Engineer: The surface this antibody Fv covers is mostly helical, with some strand and loop, and belongs to a GAF domain-containing protein from a Flavobacteriales bacterium.

The target sequence is: MNLASPPLRDLAERLLAEERAPGEGASDPPVARVCGKLGALLSKLAGAAGYRSLLSRALALAQVEAPALKTLHVLPDGKLIGFYEATEGTHKEEFARSEVALVAQLLGLLNTFIGEPLTLQLVKEAWPEIVLDPSSDSPKT

The starting Fv is: VH: EVQLVESGGGLVKPGGSLRLSCAASGYTFIKHIMHWVRQAPGKGLEWIGYILTGSGITHYNEKFKTRFTISVDKAKNSAYLQMNSLRAEDTAVYYCTRESDKGNGLDYWGQGTLVTVSS VL: DIQMTQSPSSLSASVGDRVTITCRASEDILKQLAWYQQKPGKVPKLLIYDASKLQTGVPSRFSGTGSGTDYTLTISSLQPEDVATYFCQQSFMDPWTFGQGTKLEIK

The predicted pose of the binder on its target:
């Protein structure tokens, strides 16, 4: 099953871009920060075990198309590990596409389990400046 | 040729300690997660834990977490299992095995090293 | 923890028989399942990964199928060298867990 629709990939890219330039020397890749922020909020709603289960499913779905993610594991507390190993053997652009795949699958699973309105509310809470509908009309379109 | 060679097993008294080694060759060591698995005589396979060979991050089966420690030496392409407070039920063949980079599974196994815990 | 239950615990079959071994997970593992063969006195050998993909060098008479919680290893035509214990193992969620094993004998 692939839940990473083109609109969800577009949103994933924008969330990753929000985390890409937090400052030089940041050790975690953007995908770890995106998942961490969503996880903190979702854990309040569904508990840490609920988030862990969703993240594990998202990772399994993303690994189908993104072999670079194969070294990633989800720990019992919901933390992703294995990024050092994933980045050492992977070209930068391929890893960036892999990050998009993972975030898009997680957003798709969230839409399935809690519905799109609540999913977008969590995204807006985590990234208050994000434009959730970049194609939304100006008032006359 | 991928090879994994365990060593360091032997006879130890209850309460004792042993350090097992796993020497890897024939592949890029840091690209594959290393696992430890054991098998008591006549019994099935029991997962102990793994180590991310590049970063050194570990994860353990809760059963072993307080007594067993996994580590790596990247310069020697080697992983280790430090076992403390050994009990008779820890008697087993101990394997190191690497995680596949192609899919889910442990694709190469060492020959195993026997640990016997007996008075 | 995800529990893996194999069935049967042992079986005997004749050369040429079709053999099936089943493995049930306590929850959906999204096909993150491997099968291993351990011949007497030997180390485990990976046969099948991702529920259905054949590891390099494994004879084509071995196949895997399944989804969700229910998985099957099939040997289409049993050979004498297939005498072994077979283990399933899930890698969907830590800790990784093995089934108890299925001992296969030739009659």
């Amino acid at each position: 099953m692939n839940l990473a629709s083109p609109p969800l990939r577009d949103l994933a890219e924008r969330l990753l871009a929000e985390e890409r330039a937090p400052g030089e020397g940041a050790s975690d890749p953007p995908v770890a920060r995106v998942c961490g922020k969503l996880g903190a909020l979702l854990s309040k709603l569904a508990g840490a075990a609920g988030y862990r289960s969703l993240l594990s499913r998202a990772l399994a779905l993303a690994q189908v198309e993104a072999p670079a993610l194969k070294t990633l594991h989800v720990l019992p507390d919901g933390k992703l590990i294995g990024f050092y190993e994933a980045t050492e053997g992977t070209h930068k652009e391929e890893f960036a596409r892999s990050e998009v795949a993972l975030v898009a699958q997680l957003l798709g699973l969230l839409n399935t389990f809690i519905g799109e309105p609540l999913t977008l509310q969590l995204v807006k809470e985590a990234w208050p400046e994000i434009v959730l509908d970049p194609s939304s009309d100006s008032p006359k379109t | 040729e991928v090879q994994l060679v365990e060593s360091g097993g032997g006879l130890v008294k209850p309460g004792g300690s042993l350090r097992l080694s796993c020497a890897a060759s024939g592949y890029t060591f840091i690209k594959h997660i290393m696992h430890w698995v054991r098998q008591a005589p006549g019994k099935g396979l029991e997962w102990i834990g793994y180590i991310l060979t590049g970063s050194g991050i570990t994860h353990y089966n809760e059963k072993f977490k307080t007594r067993f420690t996994i580590s790596v030496d990247k310069a020697k392409n080697s992983a280790y299992l430090q076992m403390n407070s050994l009990r008779a039920e820890d008697t087993a063949v101990y394997y190191c095995t690497r995680e596949s980079d192609k899919g889910n599974g442990l694709d190469y196994w060492g020959q195993g090293t026997l640990v016997t815990v007996s008075s | 923890d995800i529990q893996m239950t194999q069935s049967p615990s042992s079986l005997s079959a004749s050369v040429g028989d079709r053999v099936t071994i089943t493995c049930r997970a306590s929850e959906d593992i999204l096909k993150q399942l491997a099968w291993y063969q351990q011949k007497p006195g030997k180390v485990p050998k990976l046969l099948i990964y991702d529920a259905s993909k054949l590891q390099t060098g494994v004879p084509s008479r071995f196949s895997g199928t399944g989804s969700g919680t229910d998985y099957t290893l099939t040997i289409s035509s049993l050979q004498p060298e297939d005498v072994a214990t077979y283990f399933c193992q899930q890698s969907f969620m830590d800790p990784w867990t093995f089934g108890q094993g299925t001992k296969l004998e030739i009659k």

Numbering runs sequentially along each chain, without an antibody scheme. How do the two meet?

Analyst: All structures and binding effects here come from computation, not measurement. The light chain lies against the helix bearing target R52, R57 and A60, while the heavy chain covers target K70 through E88. Both converge on target H73. Each mutant is compared with the template, the best design so far.

Engineer: What does heavy-chain Y50->Q/G103->Y with light-chain Q32->Y do?

Analyst: It ranks far worse. Heavy-chain Y50 rests against target H73 and hydrogen-bonds to it, whereas heavy-chain G103 and light-chain Q32 only graze the target. The mutant has no reliable placement, so the lost ring and the added bulk are both suspects.

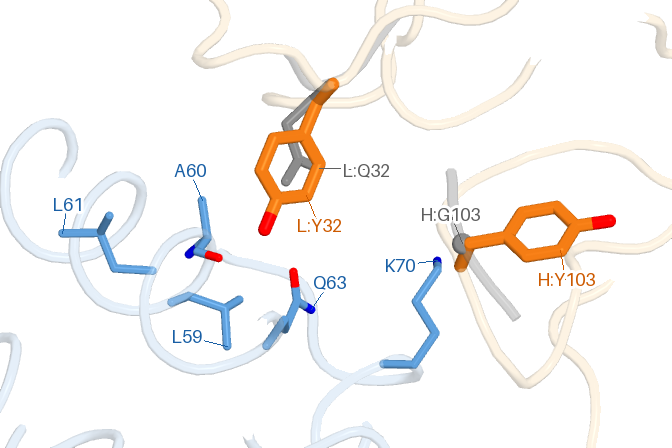
Light-chain Q32->Y and heavy-chain G103->Y overlaid on the template's pose, with old side chains gray, new ones orange, and target A60, Q63, K70 and neighbors blue. Only one of the repeated predictions is pictured each time, with dashes for its possible hydrogen bonds; only those that persist from model to model count as bonds in the text.

Engineer: And heavy-chain N104->R alone?

Analyst: That is predicted to boost binding, and it becomes the template. The asparagine in CDR-H3 hardly reaches target K70. Arginine hydrogen-bonds to the target L72 backbone and to target H73, which it also lies against. Its length probably brings hydrogen-bond donors within range.

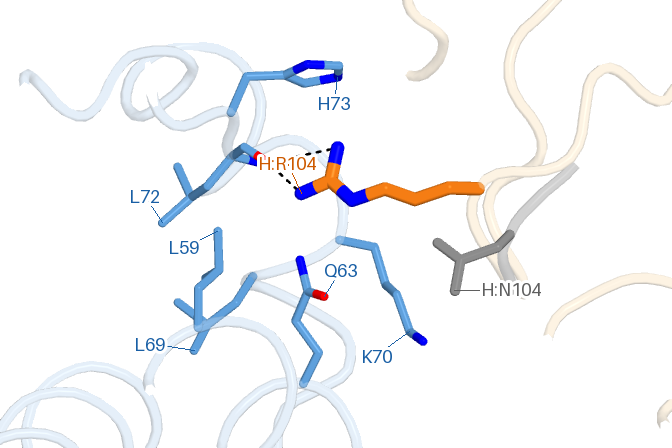
Heavy-chain N104->R beside target K70, L72 and H73.

Engineer: How about heavy-chain Y50->S/L52->H with light-chain D94->Q?

Analyst: It is far inferior by the score. In the template, heavy-chain Y50 and L52 together cover target H73, I81, G82 and E85, and light-chain D94 makes a backbone hydrogen bond with target R52. No dependable complex emerges, perhaps because polar replacements cover target I81 poorly.

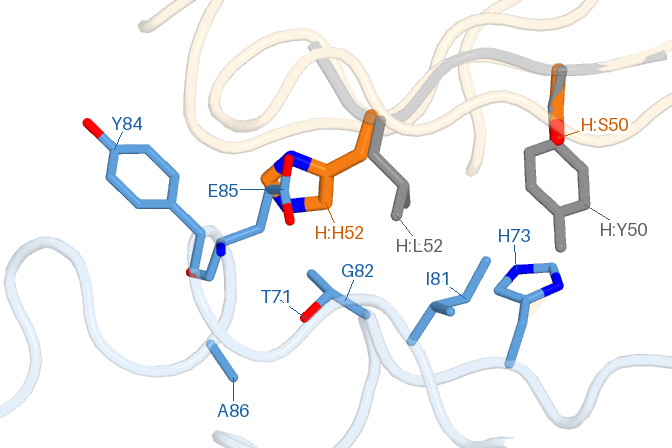
Heavy-chain Y50->S/L52->H overlaid on the template's pose near target H73, I81 and E85.

Engineer: What happens with heavy-chain L52->R/I57->L/E99->D?

Analyst: Affinity is expected to be sharply reduced. Heavy-chain L52 and I57 sit against target I81, and heavy-chain E99 hydrogen-bonds to target H73. A charge on that nonpolar patch or a shorter acid could be responsible, but the new contacts are too uncertain to tell.

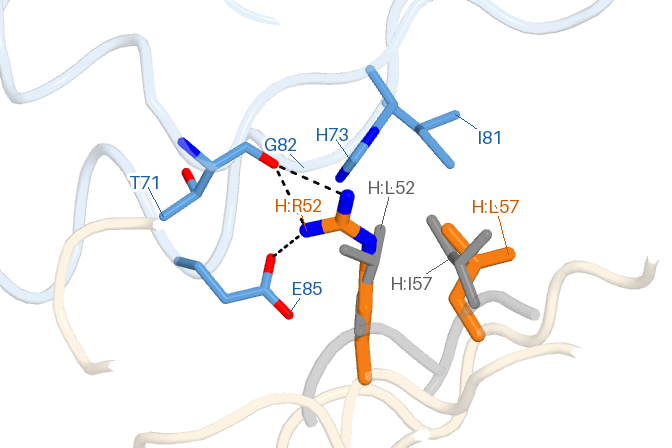
Heavy-chain L52->R/I57->L near target H73, I81 and E85.

Engineer: And light-chain D28->W/Q32->V?

Analyst: This pair ranks much worse. Light-chain D28 forms a salt bridge with target R57, while light-chain Q32 brushes target A60 and Q63. Tryptophan cannot replace the charge, which may explain why the mutant finds no convincing position.

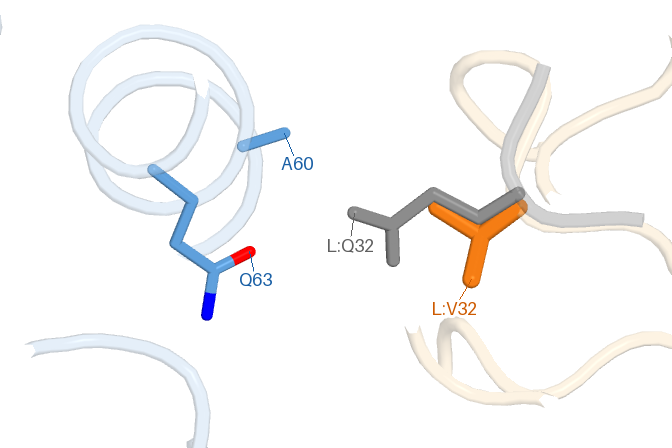
Light-chain Q32->V overlaid on the template's pose beside target A60 and Q63.

Engineer: What about heavy-chain L52->P/S55->Y with light-chain F92->L?

Analyst: They are expected to hurt considerably. Heavy-chain L52 contacts target I81, heavy-chain S55 hydrogen-bonds to target E85, and light-chain F92 lies across target S56 and R57. Proline may distort CDR-H2 and tyrosine may crowd it, but the mutant's arrangement is unresolved.

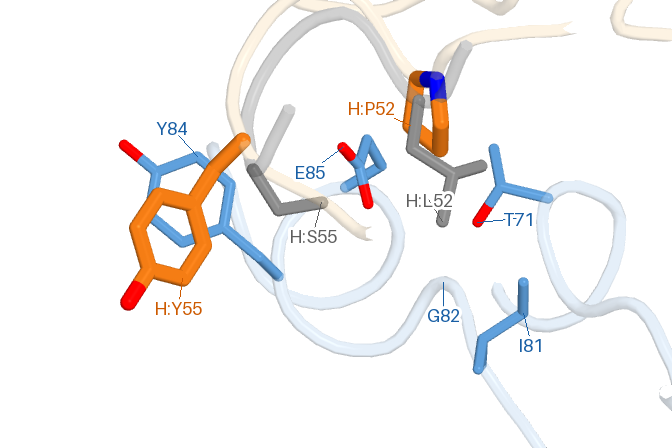
Heavy-chain L52->P/S55->Y overlaid on the template's pose near target I81, Y84 and E85.

Engineer: How does light-chain D28->V fare by itself?

Analyst: It is predicted to diminish binding greatly. Valine cannot make the salt bridge to target R57, and the Fv is no longer placed with confidence. As a lone mutation, it suggests that this charge pair anchors CDR-L1.

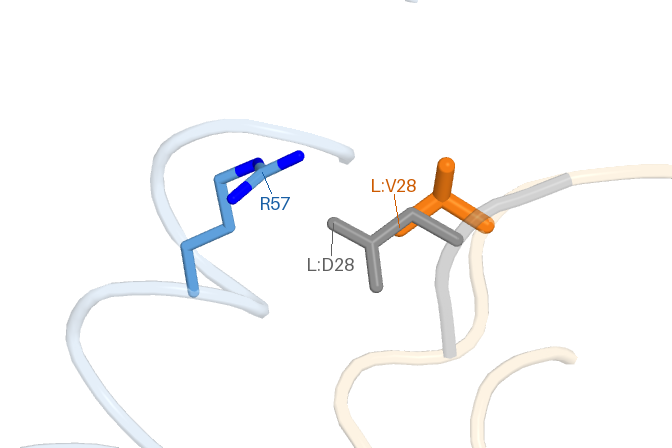
Light-chain D28->V overlaid on the template's pose opposite target R57.

Engineer: And heavy-chain I33->F?

Analyst: By the score, it is markedly inferior. This CDR-H1 isoleucine nestles against target T71. Phenylalanine is also hydrophobic, so its larger, rigid ring may simply not fit, though there is no trustworthy structure to confirm that.

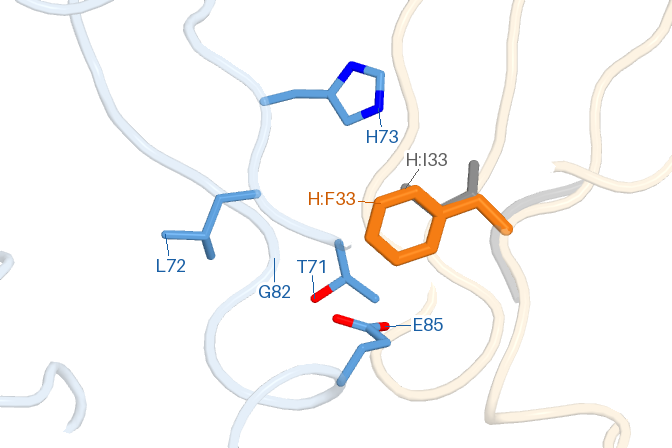
Heavy-chain I33->F overlaid on the template's pose near target T71, H73 and E85.

Engineer: What comes of heavy-chain G54->K/E99->Q/G105->S?

Analyst: It ranks far better, and all three mutations enter the template. Heavy-chain G54 has a backbone hydrogen bond to target E85, whereas the lysine leans on target Y84. Heavy-chain Q99 keeps the hydrogen bond to target H73 while shedding a negative charge, and heavy-chain S105, like the glycine, has no lasting target contact.

Nearby, heavy-chain I30 shifts from target E88 to Y84, heavy-chain I33 gains target E85, and heavy-chain R104 settles against target K70, although heavy-chain K31 and L52 lose contacts with target E88 and G82. A neutral amide may be easier to bury and serine may steady CDR-H3, but no single mutation can take the credit.

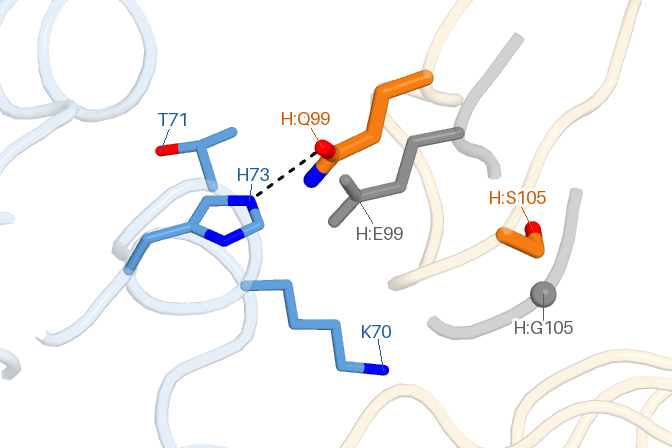
Heavy-chain E99->Q/G105->S near target K70, T71 and H73.

Engineer: What does heavy-chain R104->K change?

Analyst: The ranking is about level, so the template keeps arginine. Arginine hydrogen-bonds to the backbone of target K70 and L72. Lysine retains the latter bond and lies along target T71 and H73. Elsewhere, heavy-chain Q99 gains a bond to the target T71 backbone, while light-chain D94 loses its bond to target H73. Either long, positive side chain seems to serve.

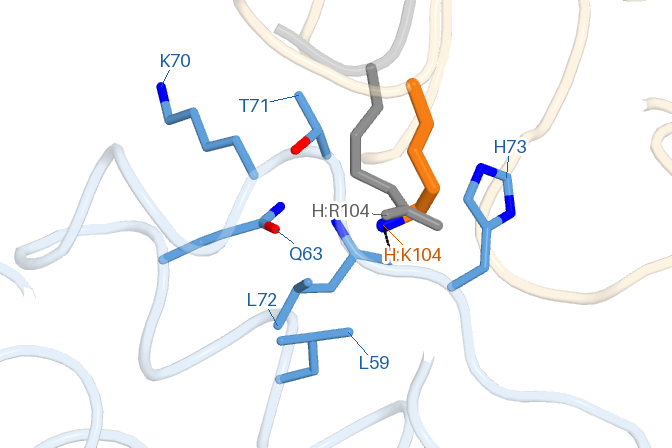
Heavy-chain R104->K beside target K70, T71, L72 and H73.

Engineer: And heavy-chain R104->F?

Analyst: That is expected to reduce affinity steeply. Phenylalanine's ring has no donor to replace arginine's bonds to the target backbone, and no clear binding mode remains. Size alone apparently does not suffice here.

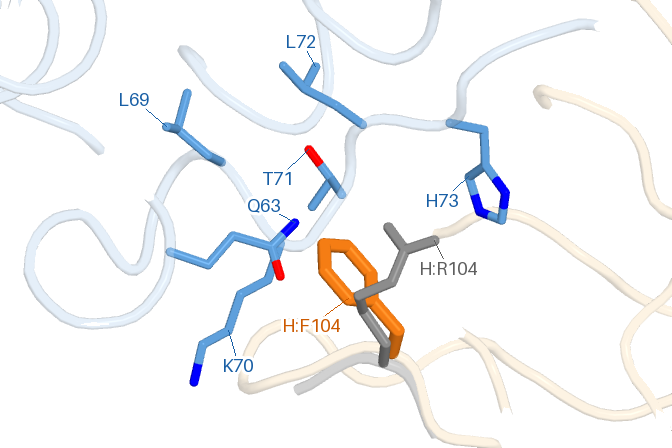
Heavy-chain R104->F overlaid on the template's pose beside target K70, L72 and H73.

Engineer: How about heavy-chain T53->I with light-chain D94->S?

Analyst: The mutant ranks far worse. Heavy-chain residue 53 only skims target E85 either way. Light-chain D94 has a backbone hydrogen bond with target R52 and also bonds to target H73, whereas serine merely grazes that arginine. Heavy-chain R104 also loses its bond to the target K70 backbone. The missing aspartate is a plausible cause, though it is not isolated.

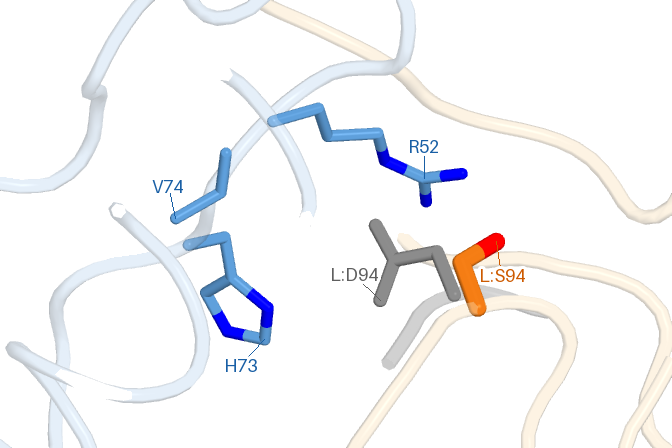
Light-chain D94->S near target R52, H73 and V74.

Engineer: What if light-chain D94->S comes with heavy-chain L52->F?

Analyst: That combination is also greatly inferior by the score. Phenylalanine extends the leucine's contact with target I81 to target H73, G82 and E85, but heavy-chain Y50 loses touch with target I81, and serine again forfeits the aspartate's hydrogen bonds. The wider coverage either fails to compensate or is itself disruptive.

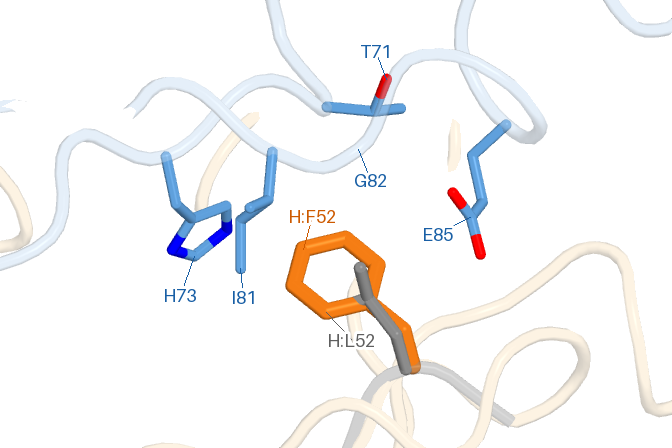
Heavy-chain L52->F near target H73, I81, G82 and E85.

Engineer: And heavy-chain Y50->H with light-chain D50->Y?

Analyst: Binding is predicted to diminish severely. Heavy-chain Y50 spans target H73 and I81, and light-chain D50 forms a salt bridge with target K70. The mutant's geometry is uncertain, but the shorter ring and the lost charge could each matter.

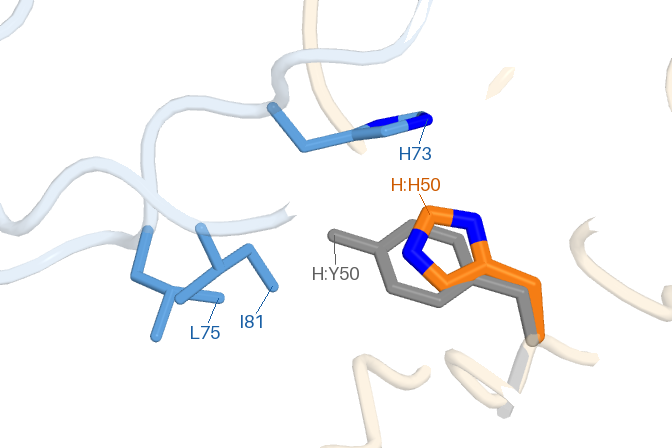
Heavy-chain Y50->H overlaid on the template's pose near target H73, L75 and I81.

Engineer: What about heavy-chain Y50->V with light-chain K53->E/W96->V?

Analyst: It ranks much worse, with no credible docking. Light-chain K53 sits near the like charge of target K70, so glutamate looks chemically reasonable. However, heavy-chain Y50 and light-chain W96 both press against target H73, and removing their rings probably outweighs any electrostatic relief.

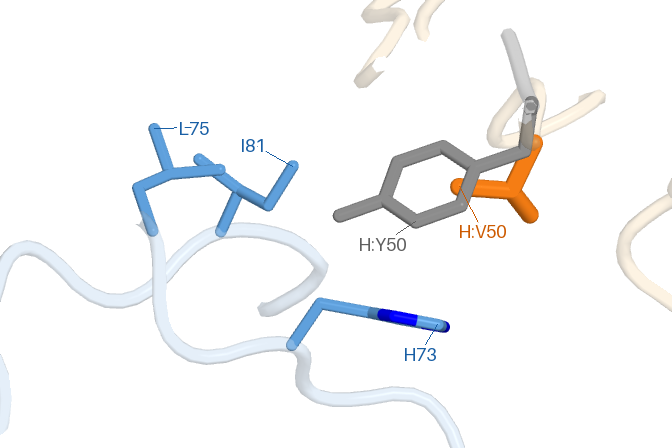
Heavy-chain Y50->V near target H73, L75 and I81.

Engineer: How does heavy-chain I30->L/D101->P fare?

Analyst: It is expected to enhance affinity and becomes the template. The contacts do not explain why. Heavy-chain I30 rests on target Y84, while leucine only brushes target Y84 and E85. Heavy-chain D101 has no persistent contact, and proline just reaches target P67 and K70. Proline might stiffen CDR-H3, but that is conjecture.

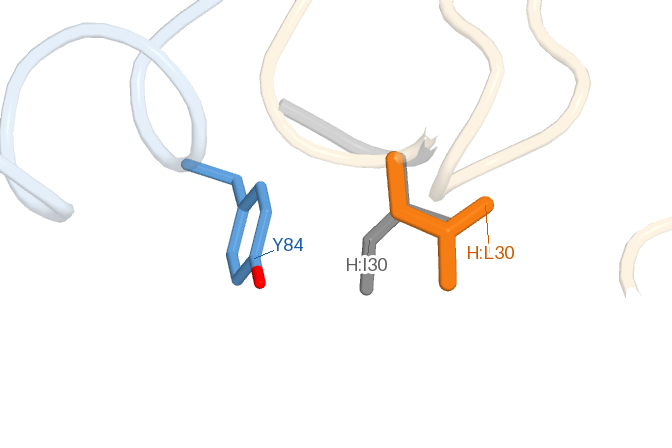
Heavy-chain I30->L beside target Y84.

Engineer: And light-chain D28->V/W96->T?

Analyst: The pair is expected to hurt, so the template stands. The salt bridge to target R57 and the ring against target H73 both disappear, and neither replacement holds a contact. Heavy-chain Y50 also loses its hydrogen bond to target H73. New contacts from heavy-chain Q99 and R104 to target T71 apparently cannot make up the difference.

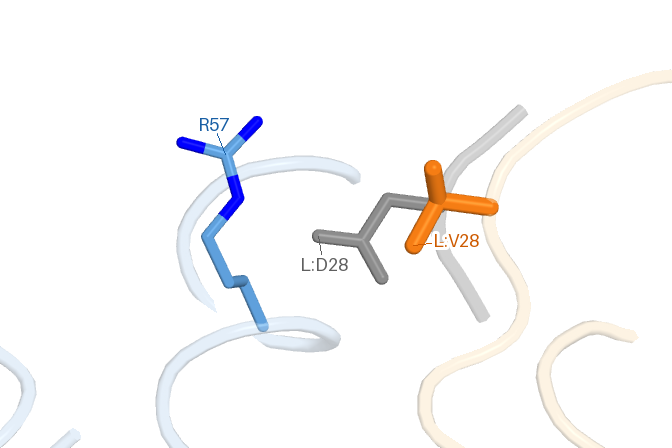
Light-chain D28->V opposite target R57.

Engineer: Which design comes out best overall?

Analyst: The one carrying heavy-chain I30->L/G54->K/E99->Q/D101->P/N104->R/G105->S, with the light chain unchanged. It ranks far better than the start, and its interface is predicted with confidence.

Its sequence is: VH: EVQLVESGGGLVKPGGSLRLSCAASGYTFLKHIMHWVRQAPGKGLEWIGYILTKSGITHYNEKFKTRFTISVDKAKNSAYLQMNSLRAEDTAVYYCTRQSPKGRSLDYWGQGTLVTVSS VL: DIQMTQSPSSLSASVGDRVTITCRASEDILKQLAWYQQKPGKVPKLLIYDASKLQTGVPSRFSGTGSGTDYTLTISSLQPEDVATYFCQQSFMDPWTFGQGTKLEIK

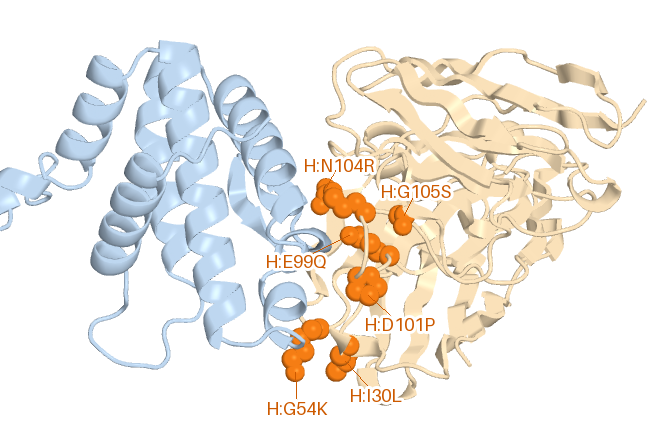
The whole final complex, with the target pale blue, the binder pale orange and side chains that differ from the start as orange spheres.

Engineer: So what does this target want from a binder?

Analyst: The clearest preferences come from single mutations. The predictions favor a long, positive hydrogen-bond donor, arginine or lysine, at heavy-chain 104 to reach the backbone around target L72. They also favor aspartate at light-chain 28 opposite target R57, and isoleucine over phenylalanine at heavy-chain 33.

Combined mutations give less certain guidance. Around target H73, the predictions favor the rings of heavy-chain Y50 and light-chain W96, with hydrogen bonds from heavy-chain Q99 and light-chain D94. Target I81 appears to suit aliphatic heavy-chain L52 and I57, target K70 pairs with acidic light-chain D50, and the helix at target S56 takes aromatic light-chain F92. Heavy-chain K54, Q99 and S105 are supported only as a group, as are heavy-chain L30 and P101.

The predictions argue against removing the light-chain acids at the interface, shrinking the rings around target H73, or putting phenylalanine where the target's backbone offers hydrogen bonds.